The target was a GCN5-related N-acetyltransferase from Haliscomenobacter.

Target sequence: MTITNTPEYQLSVPQHLAISALLQECFPQYPSGRTHFRQLPQFRILATAEDGTLIGHIAVEHRMVNNAGQLLRVFGLADVCVSPDYRDKGLGANLLDYSTTLAQNTGIDALLLIAHEPEFYLKNDFLAVENECKWLFVQGDQTLGVLNRHIKGLMVKMLNGEPWRAGQLDLLGHIF

Starting minibinder: FSFADMLGMSIEELEEYLMSLVDEGLDEDDIKELYNIFKNHPSAIQRFVDVAERYGPDKLEEAIDYFFEFN

Co-folded model of the target and the binder:
Amino acid sequence: MTITNTPEYQLSVPQHLAISALLQECFPQYPSGRTHFRQLPQFRILATAEDGTLIGHIAVEHRMVNNAGQLLRVFGLADVCVSPDYRDKGLGANLLDYSTTLAQNTGIDALLLIAHEPEFYLKNDFLAVENECKWLFVQGDQTLGVLNRHIKGLMVKMLNGEPWRAGQLDLLGHIF
Amino acid sequence: FSFADMLGMSIEELEEYLMSLVDEGLDEDDIKELYNIFKNHPSAIQRFVDVAERYGPDKLEEAIDYFFEFN
């Protein structure tokens, strides 16, 4: 098993097809033939079996966010999934460890995500947070406005030794 | 009632319907936001209807969360 990261603009057509198939398998409601919802991520973290099969995926948003006046460089983690055939083998935790190591080695301040199953991320040193979030509401080909809402399942892993702050979290772009 | 009926409503009828959802216990700030979006971007009504029909009337709060947070 090999875990790598690939810039979005460098993904091959076969890689796009493999990602789409894995996302459809892991998320039955995921749009067929798609590898994203709103915008393309900056890069992907991909786990590949020895036979070349794609078995794990994270889409990464590399951006800044404003956490109650604290400007943070973050990896926003989206579409985190593991092939059903490889569940219960620690692959999910290995993907998060890879993400954490990459983030620490490149000066990223925090990992940020919206959890479908918070228990998994709690076991991996993420904290549930309750910030009111501000983001650009984009749907299809339109910007519909700016939203201010609490996001169910928002979780953070701080990496720079600073505390996460209560108060507004401005995502400085679309939600991920 | 069918969520598709929202597509045929006047703006006044839409406001009355949405405000009735607050009386049924939905978050007033969410409903105000929905109204403002639909008033300024009527094409968003169809997208909301599609989400609401997938969730059904018993899960309208979850449909609103999805509409704002996932798409």

Every structure and binding outcome described here was predicted by computation, not measured.

The first mutant combined F70Y and N71I in the binder's C-terminal tail, and computed binding stayed about level with the start. F70 had only grazed the target's R38, whereas the tyrosine lay against the target's H116. The isoleucine rested on the target's Q139, as the asparagine had. The new contact brought no evident benefit, and the starting design remained the running best.

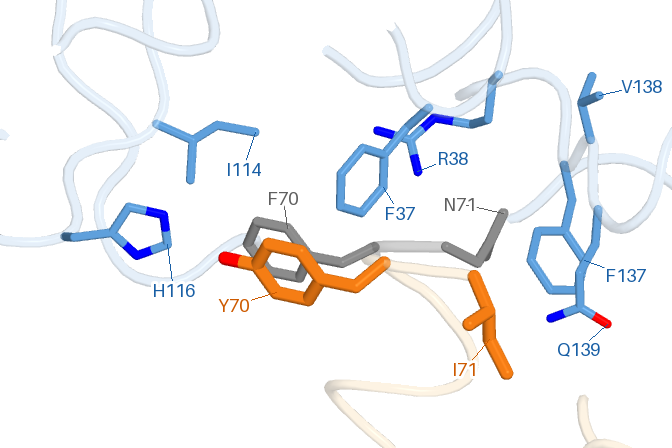
F70Y and N71I, with old side chains in gray, new ones in orange, and target residues including R38, H116 and Q139 in blue. Each close-up shows one of several predicted models, with close polar atoms joined by dashes; a bond that most other predictions lack is treated as absent in the text.

With H41W and F67L together, the binder was predicted to bind far more weakly. Its loop residue H41 had leaned on the target's L144, and F67, in helix 5, on the target's F137 and Q139. The mutant could not be placed reliably on the target. A bulkier ring at 41 or the loss of a ring at 67 might have spoiled the fit, but their effects could not be separated.

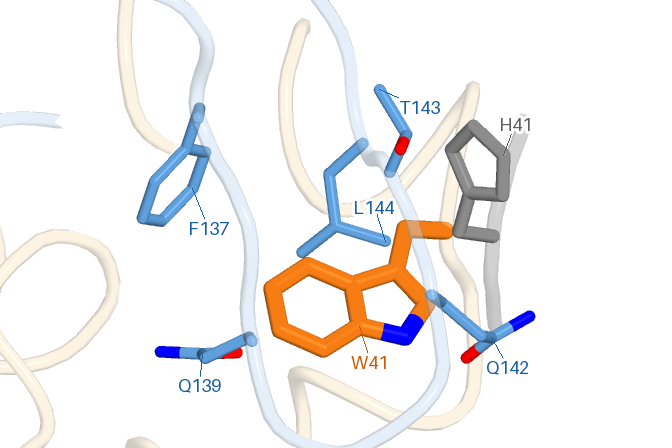
H41W near target residues F137, Q142 and L144, with the mutant laid onto the running best's pose.

F67W alone sent computed binding sharply down. The phenylalanine's contacts with the target's F137 and Q139 gave way to an uncertain binding arrangement. Tryptophan is aromatic but larger, which suggested that this site depended on the size and shape of the ring.

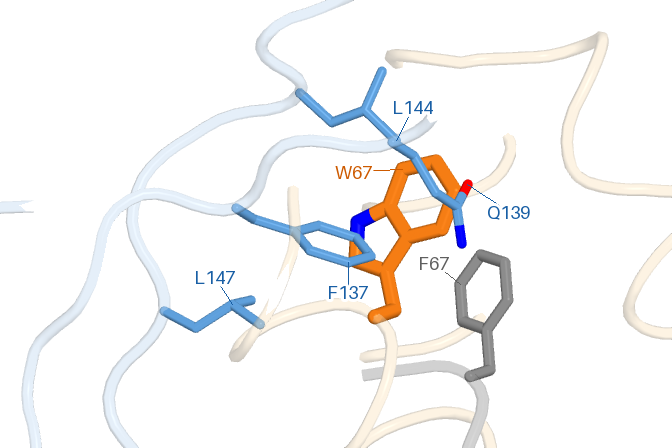
F67W among target residues F137, Q139, L144 and L147, with the mutant laid onto the running best's pose.

N71R left computed binding essentially unchanged. The binder's last residue moved from the target's Q139 to its F37 and A78, and the binder's F70 also settled against F37. The backbones of binder residues 70 and 71 hydrogen-bonded to the target's R38, while that of E69 stopped doing so. The tail seemed to have traded one arrangement for another of similar worth, and the mutation was not kept.

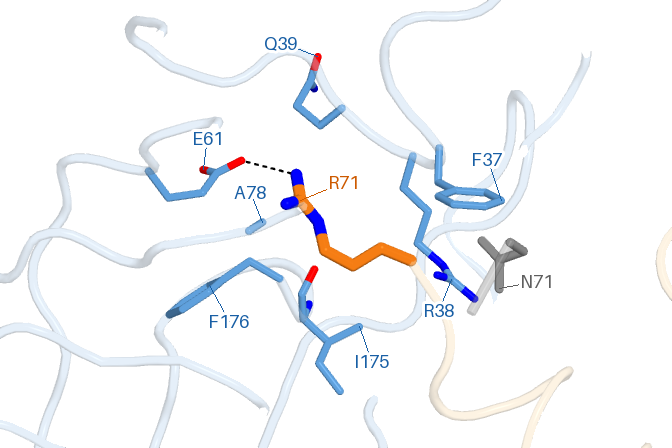
N71R near target residues F37, R38 and A78, with the old binder laid onto the new pose.

The E69V mutant, altered in helix 5, was predicted to bind about as tightly as the running best and did not replace it. The glutamate had formed a salt bridge with the target's R149, lain against its W135 and I175, and made a backbone hydrogen bond to its R38. Valine merely brushed R38, W135 and I175. The contacts did not explain why these losses cost so little.

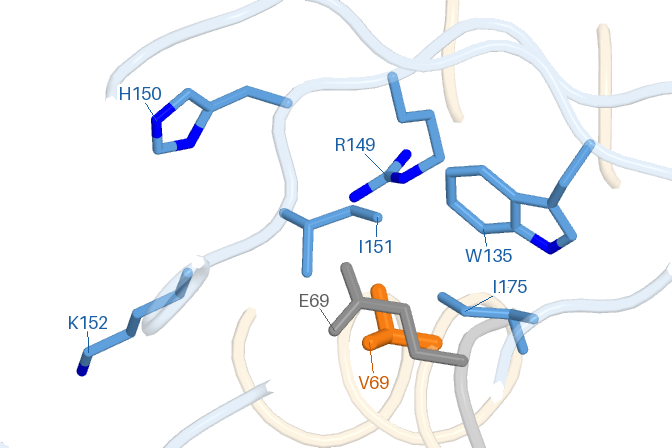
E69V beside target residues W135, R149 and I175.

Pairing H41R with F68Q made computed binding fall steeply. The binder's F68, in helix 5, had nestled against the target's F137, L147 and R149, and H41 against its L144. No dependable placement emerged for the mutant. A polar amide would plausibly cover that largely hydrophobic patch less well than a phenyl ring, but the arginine at 41 could also have been responsible.

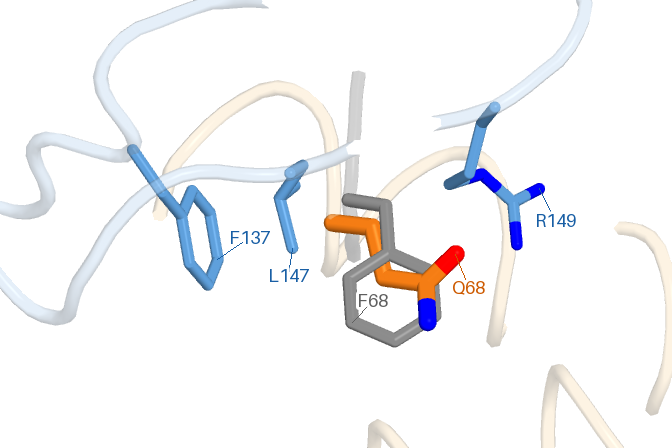
F68Q near target residues F137, L147 and R149, with the mutant laid onto the running best's pose.

The next mutant, F67I, was predicted to bind more weakly. Where phenylalanine had met the target's F137 and Q139, the isoleucine's position was too uncertain to assign contacts. Isoleucine is hydrophobic but branches close to the backbone and lacks a flat face. Together with F67W, this suggested a preference for the shape of phenylalanine itself.

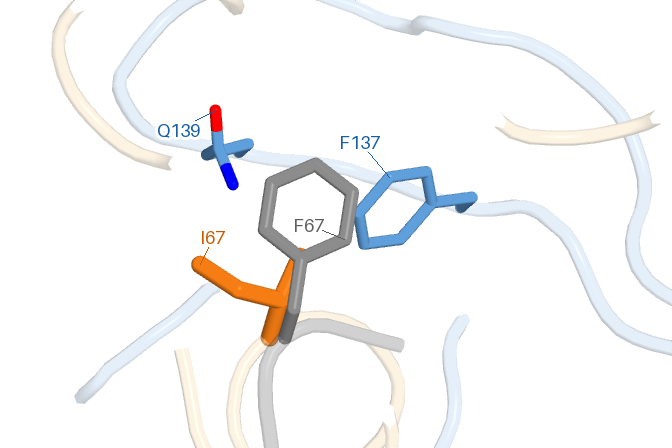
F67I beside target residues F137 and Q139.

Computed binding held steady with Y66E, also in helix 5. The tyrosine had only skimmed the target's F37, and the glutamate made no lasting contact with the target. Such a peripheral ring was apparently dispensable. The starting design was still the running best.

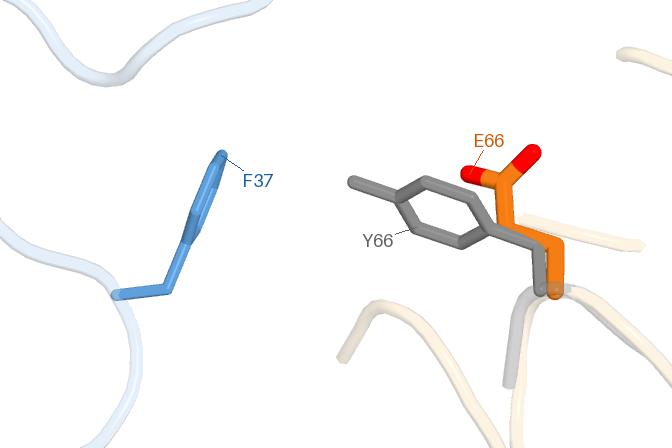
Y66E shown with target residue F37.

With F70G, computed binding went up, and this mutant became the running best. The phenylalanine had made only glancing contact with the target's R38, and the glycine lightly touched its R38, F137 and Q139. Next door, the binder's N71 left Q139 and gained a hydrogen bond to R38. Glycine allows backbone angles that are difficult for phenylalanine or the tyrosine tried earlier, so it may have let the tail settle more comfortably.

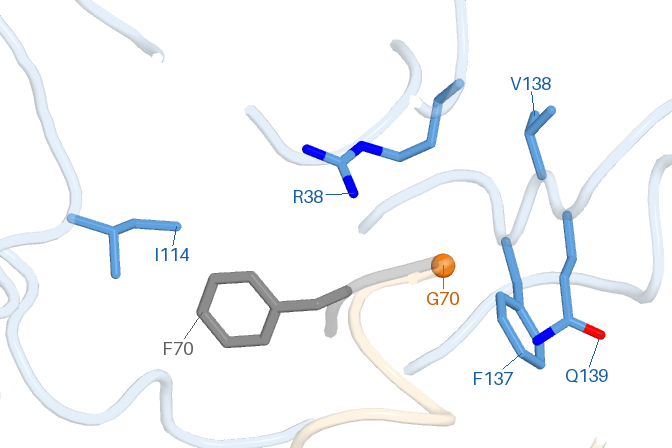
F70G near target residues R38, F137 and Q139.

Adding D30Q to that design brought computed binding down. The aspartate, in helix 3, had formed a salt bridge with the target's R149, which the glutamine hardly reached. A neutral amide cannot supply the same attraction to arginine, so the lost charge pair was the likely cause. D30 was retained.

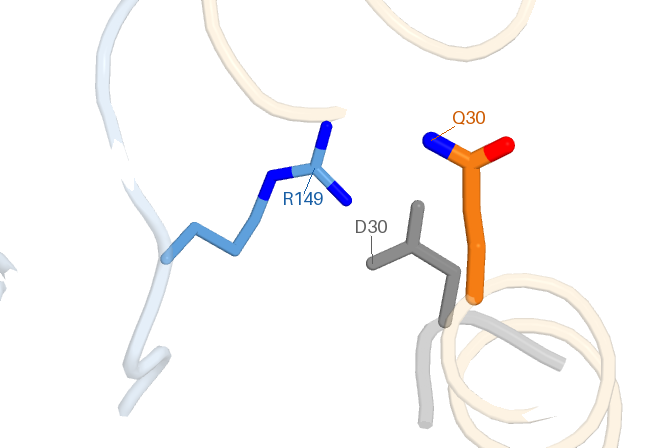
D30Q beside target residue R149.

R54F, in helix 4, made no appreciable difference to computed binding. Neither the arginine nor the phenylalanine engaged the target consistently, which probably explained why so large a chemical change mattered so little. The mutation was not carried forward.

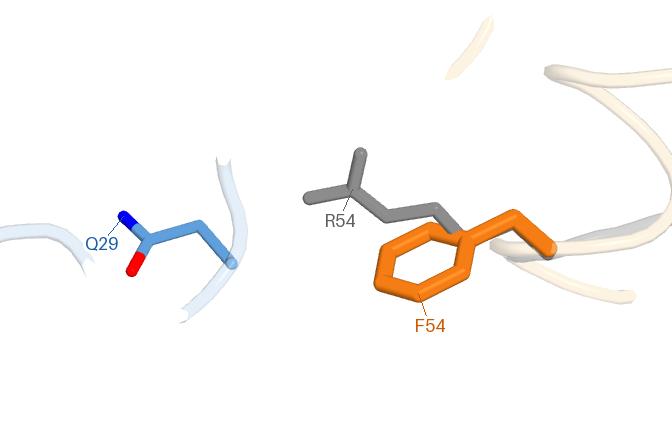
R54F shown with target residue Q29.

The E33Q mutant was predicted to bind far more tightly, and the mutation joined F70G in the running best. At this helix 3 position, the glutamate had rested against the target's L147. Glutamine preserved that contact and added a hydrogen bond to the backbone of the target's N148. The two side chains are nearly the same size, but the amide can donate a hydrogen bond to a backbone carbonyl, as a charged carboxylate cannot. Gaining this bond without disturbing the packing was the likeliest source of the improvement.

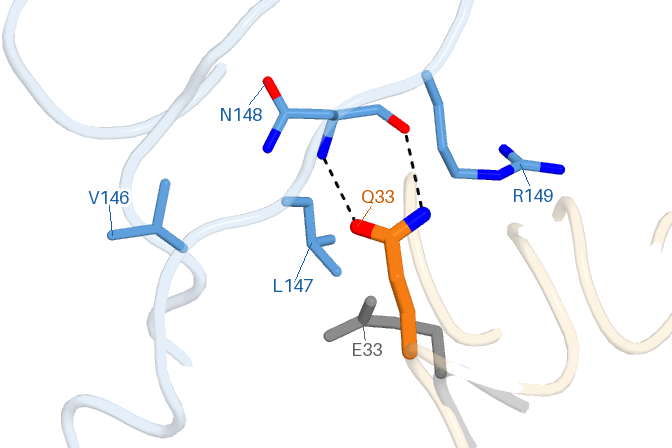
E33Q alongside target residues V146, L147, N148 and R149.

After K59N, computed binding was much as before. This binder loop position had no persistent contact with the target as either lysine or asparagine, so its charge appeared unimportant to the interface. The running best kept K59.

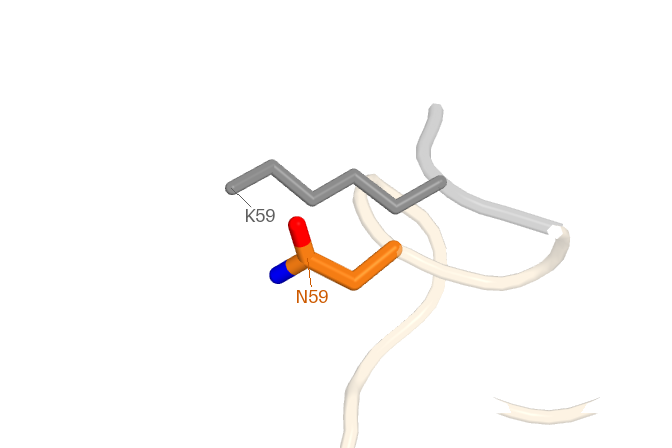
K59N, with no target residue close enough to be drawn.

I37V and N71V together raised computed binding, and both were carried into the running best. In helix 3, the smaller V37 maintained the isoleucine's contacts with the target's F137 and L144. In the tail, N71 had by then come to lie against the target's F37, and valine extended that contact to the target's Y30 and R38. A compact hydrophobic side chain may have suited those aromatic loop residues, but neither mutation was tested alone. The earlier isoleucine and arginine at 71 had been tried with an aromatic residue at 70, so they offered no direct comparison.

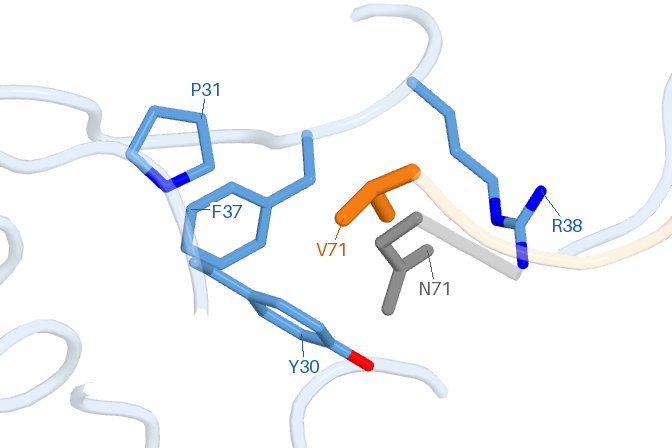
N71V among target residues Y30, P31, F37 and R38.

A mutant carrying Q33L and V71M was predicted to bind more weakly and was set aside. Leucine lost the glutamine's hydrogen bond to the target's N148 backbone and sat only loosely by its L147, N148 and R149. Methionine kept the valine's contacts and added a backbone hydrogen bond to the target's Q139.

Elsewhere, the binder's R54, Y66 and F67 gained contact with the target's P31, Y30 and Q139, respectively. However, the binder's E69 lost its contact with the target's W135 and its salt bridge to R149, and G70 lost its backbone hydrogen bond to the target's R38. The gains apparently failed to offset the losses, although the decline could not be assigned to either mutation alone.

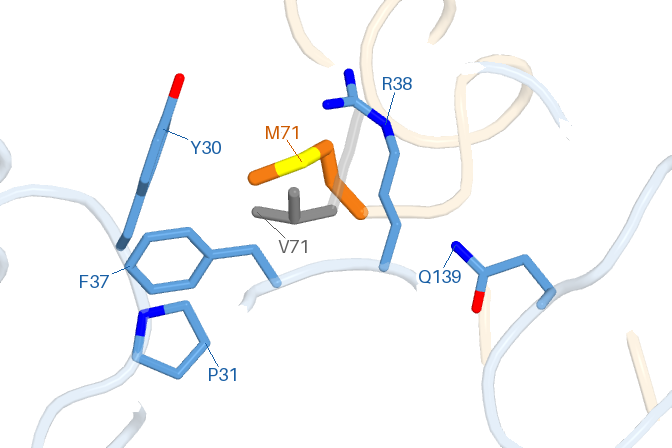
V71M among target residues Y30, P31, F37, R38 and Q139.

Q33R drove computed binding down by a large margin. Arginine still hydrogen-bonded to the backbone of the target's N148, but it left the target's L147 and pressed against its R149, bringing positive charges together. The binder's E69 also lost contact with the target's W135. Charge repulsion and poorer packing probably outweighed the surviving hydrogen bond, and Q33 was retained.

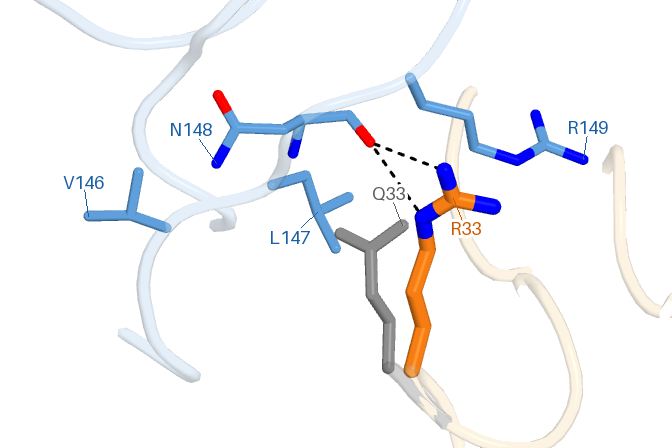
Q33R alongside target residues V146, L147, N148 and R149.

The best design overall carried E33Q, I37V, F70G and N71V. It was predicted to bind far more tightly than the start, and its interface was modelled with confidence.

Final sequence: FSFADMLGMSIEELEEYLMSLVDEGLDEDDIKQLYNVFKNHPSAIQRFVDVAERYGPDKLEEAIDYFFEGV

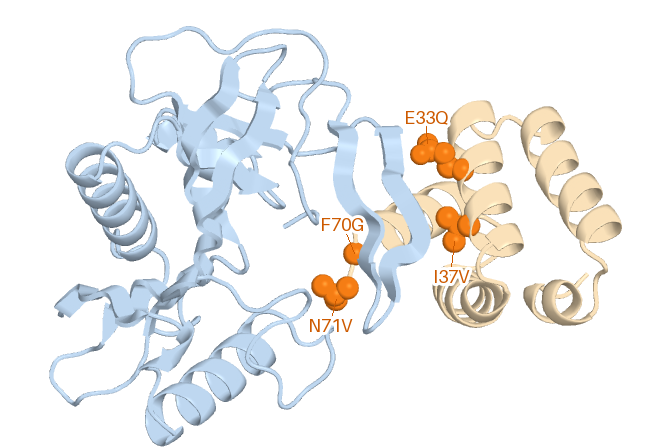
The whole final complex, with the target in pale blue, the binder in pale orange and the side chains that differ from the start as orange spheres.

The predictions favored a binder that covered the target's hydrophobic strand residues F137, L144 and L147, here using V37, H41, F67 and F68. Phenylalanine was preferred at 67. The case for keeping H41 and F68 was less direct, since each was changed only in double mutants. Around that patch, the clearest preferences were for a neutral glutamine at binder position 33, bonded to the target's N148 backbone, and an acidic residue at 30, paired with the target's R149. The binder's D65 and E69 also paired with R149, although valine was tolerated at 69 in the starting design. The binder's S43 bonded to the target's Q142, and R47 to the target's Q139, D141 and Q142, but neither these binder residues nor D65 were varied.

In the tail, the predictions favored glycine at 70 and, in combination with V37, a valine at 71 against the target's Y30, F37 and R38. They argued against enlarging F67 or making it aliphatic, neutralizing D30, or placing a positive charge at 33 beside the target's R149, and less conclusively against leucine at 33. The mutations tried at binder positions 54, 59 and 66, which had little or no contact with the target, left computed binding about where it was.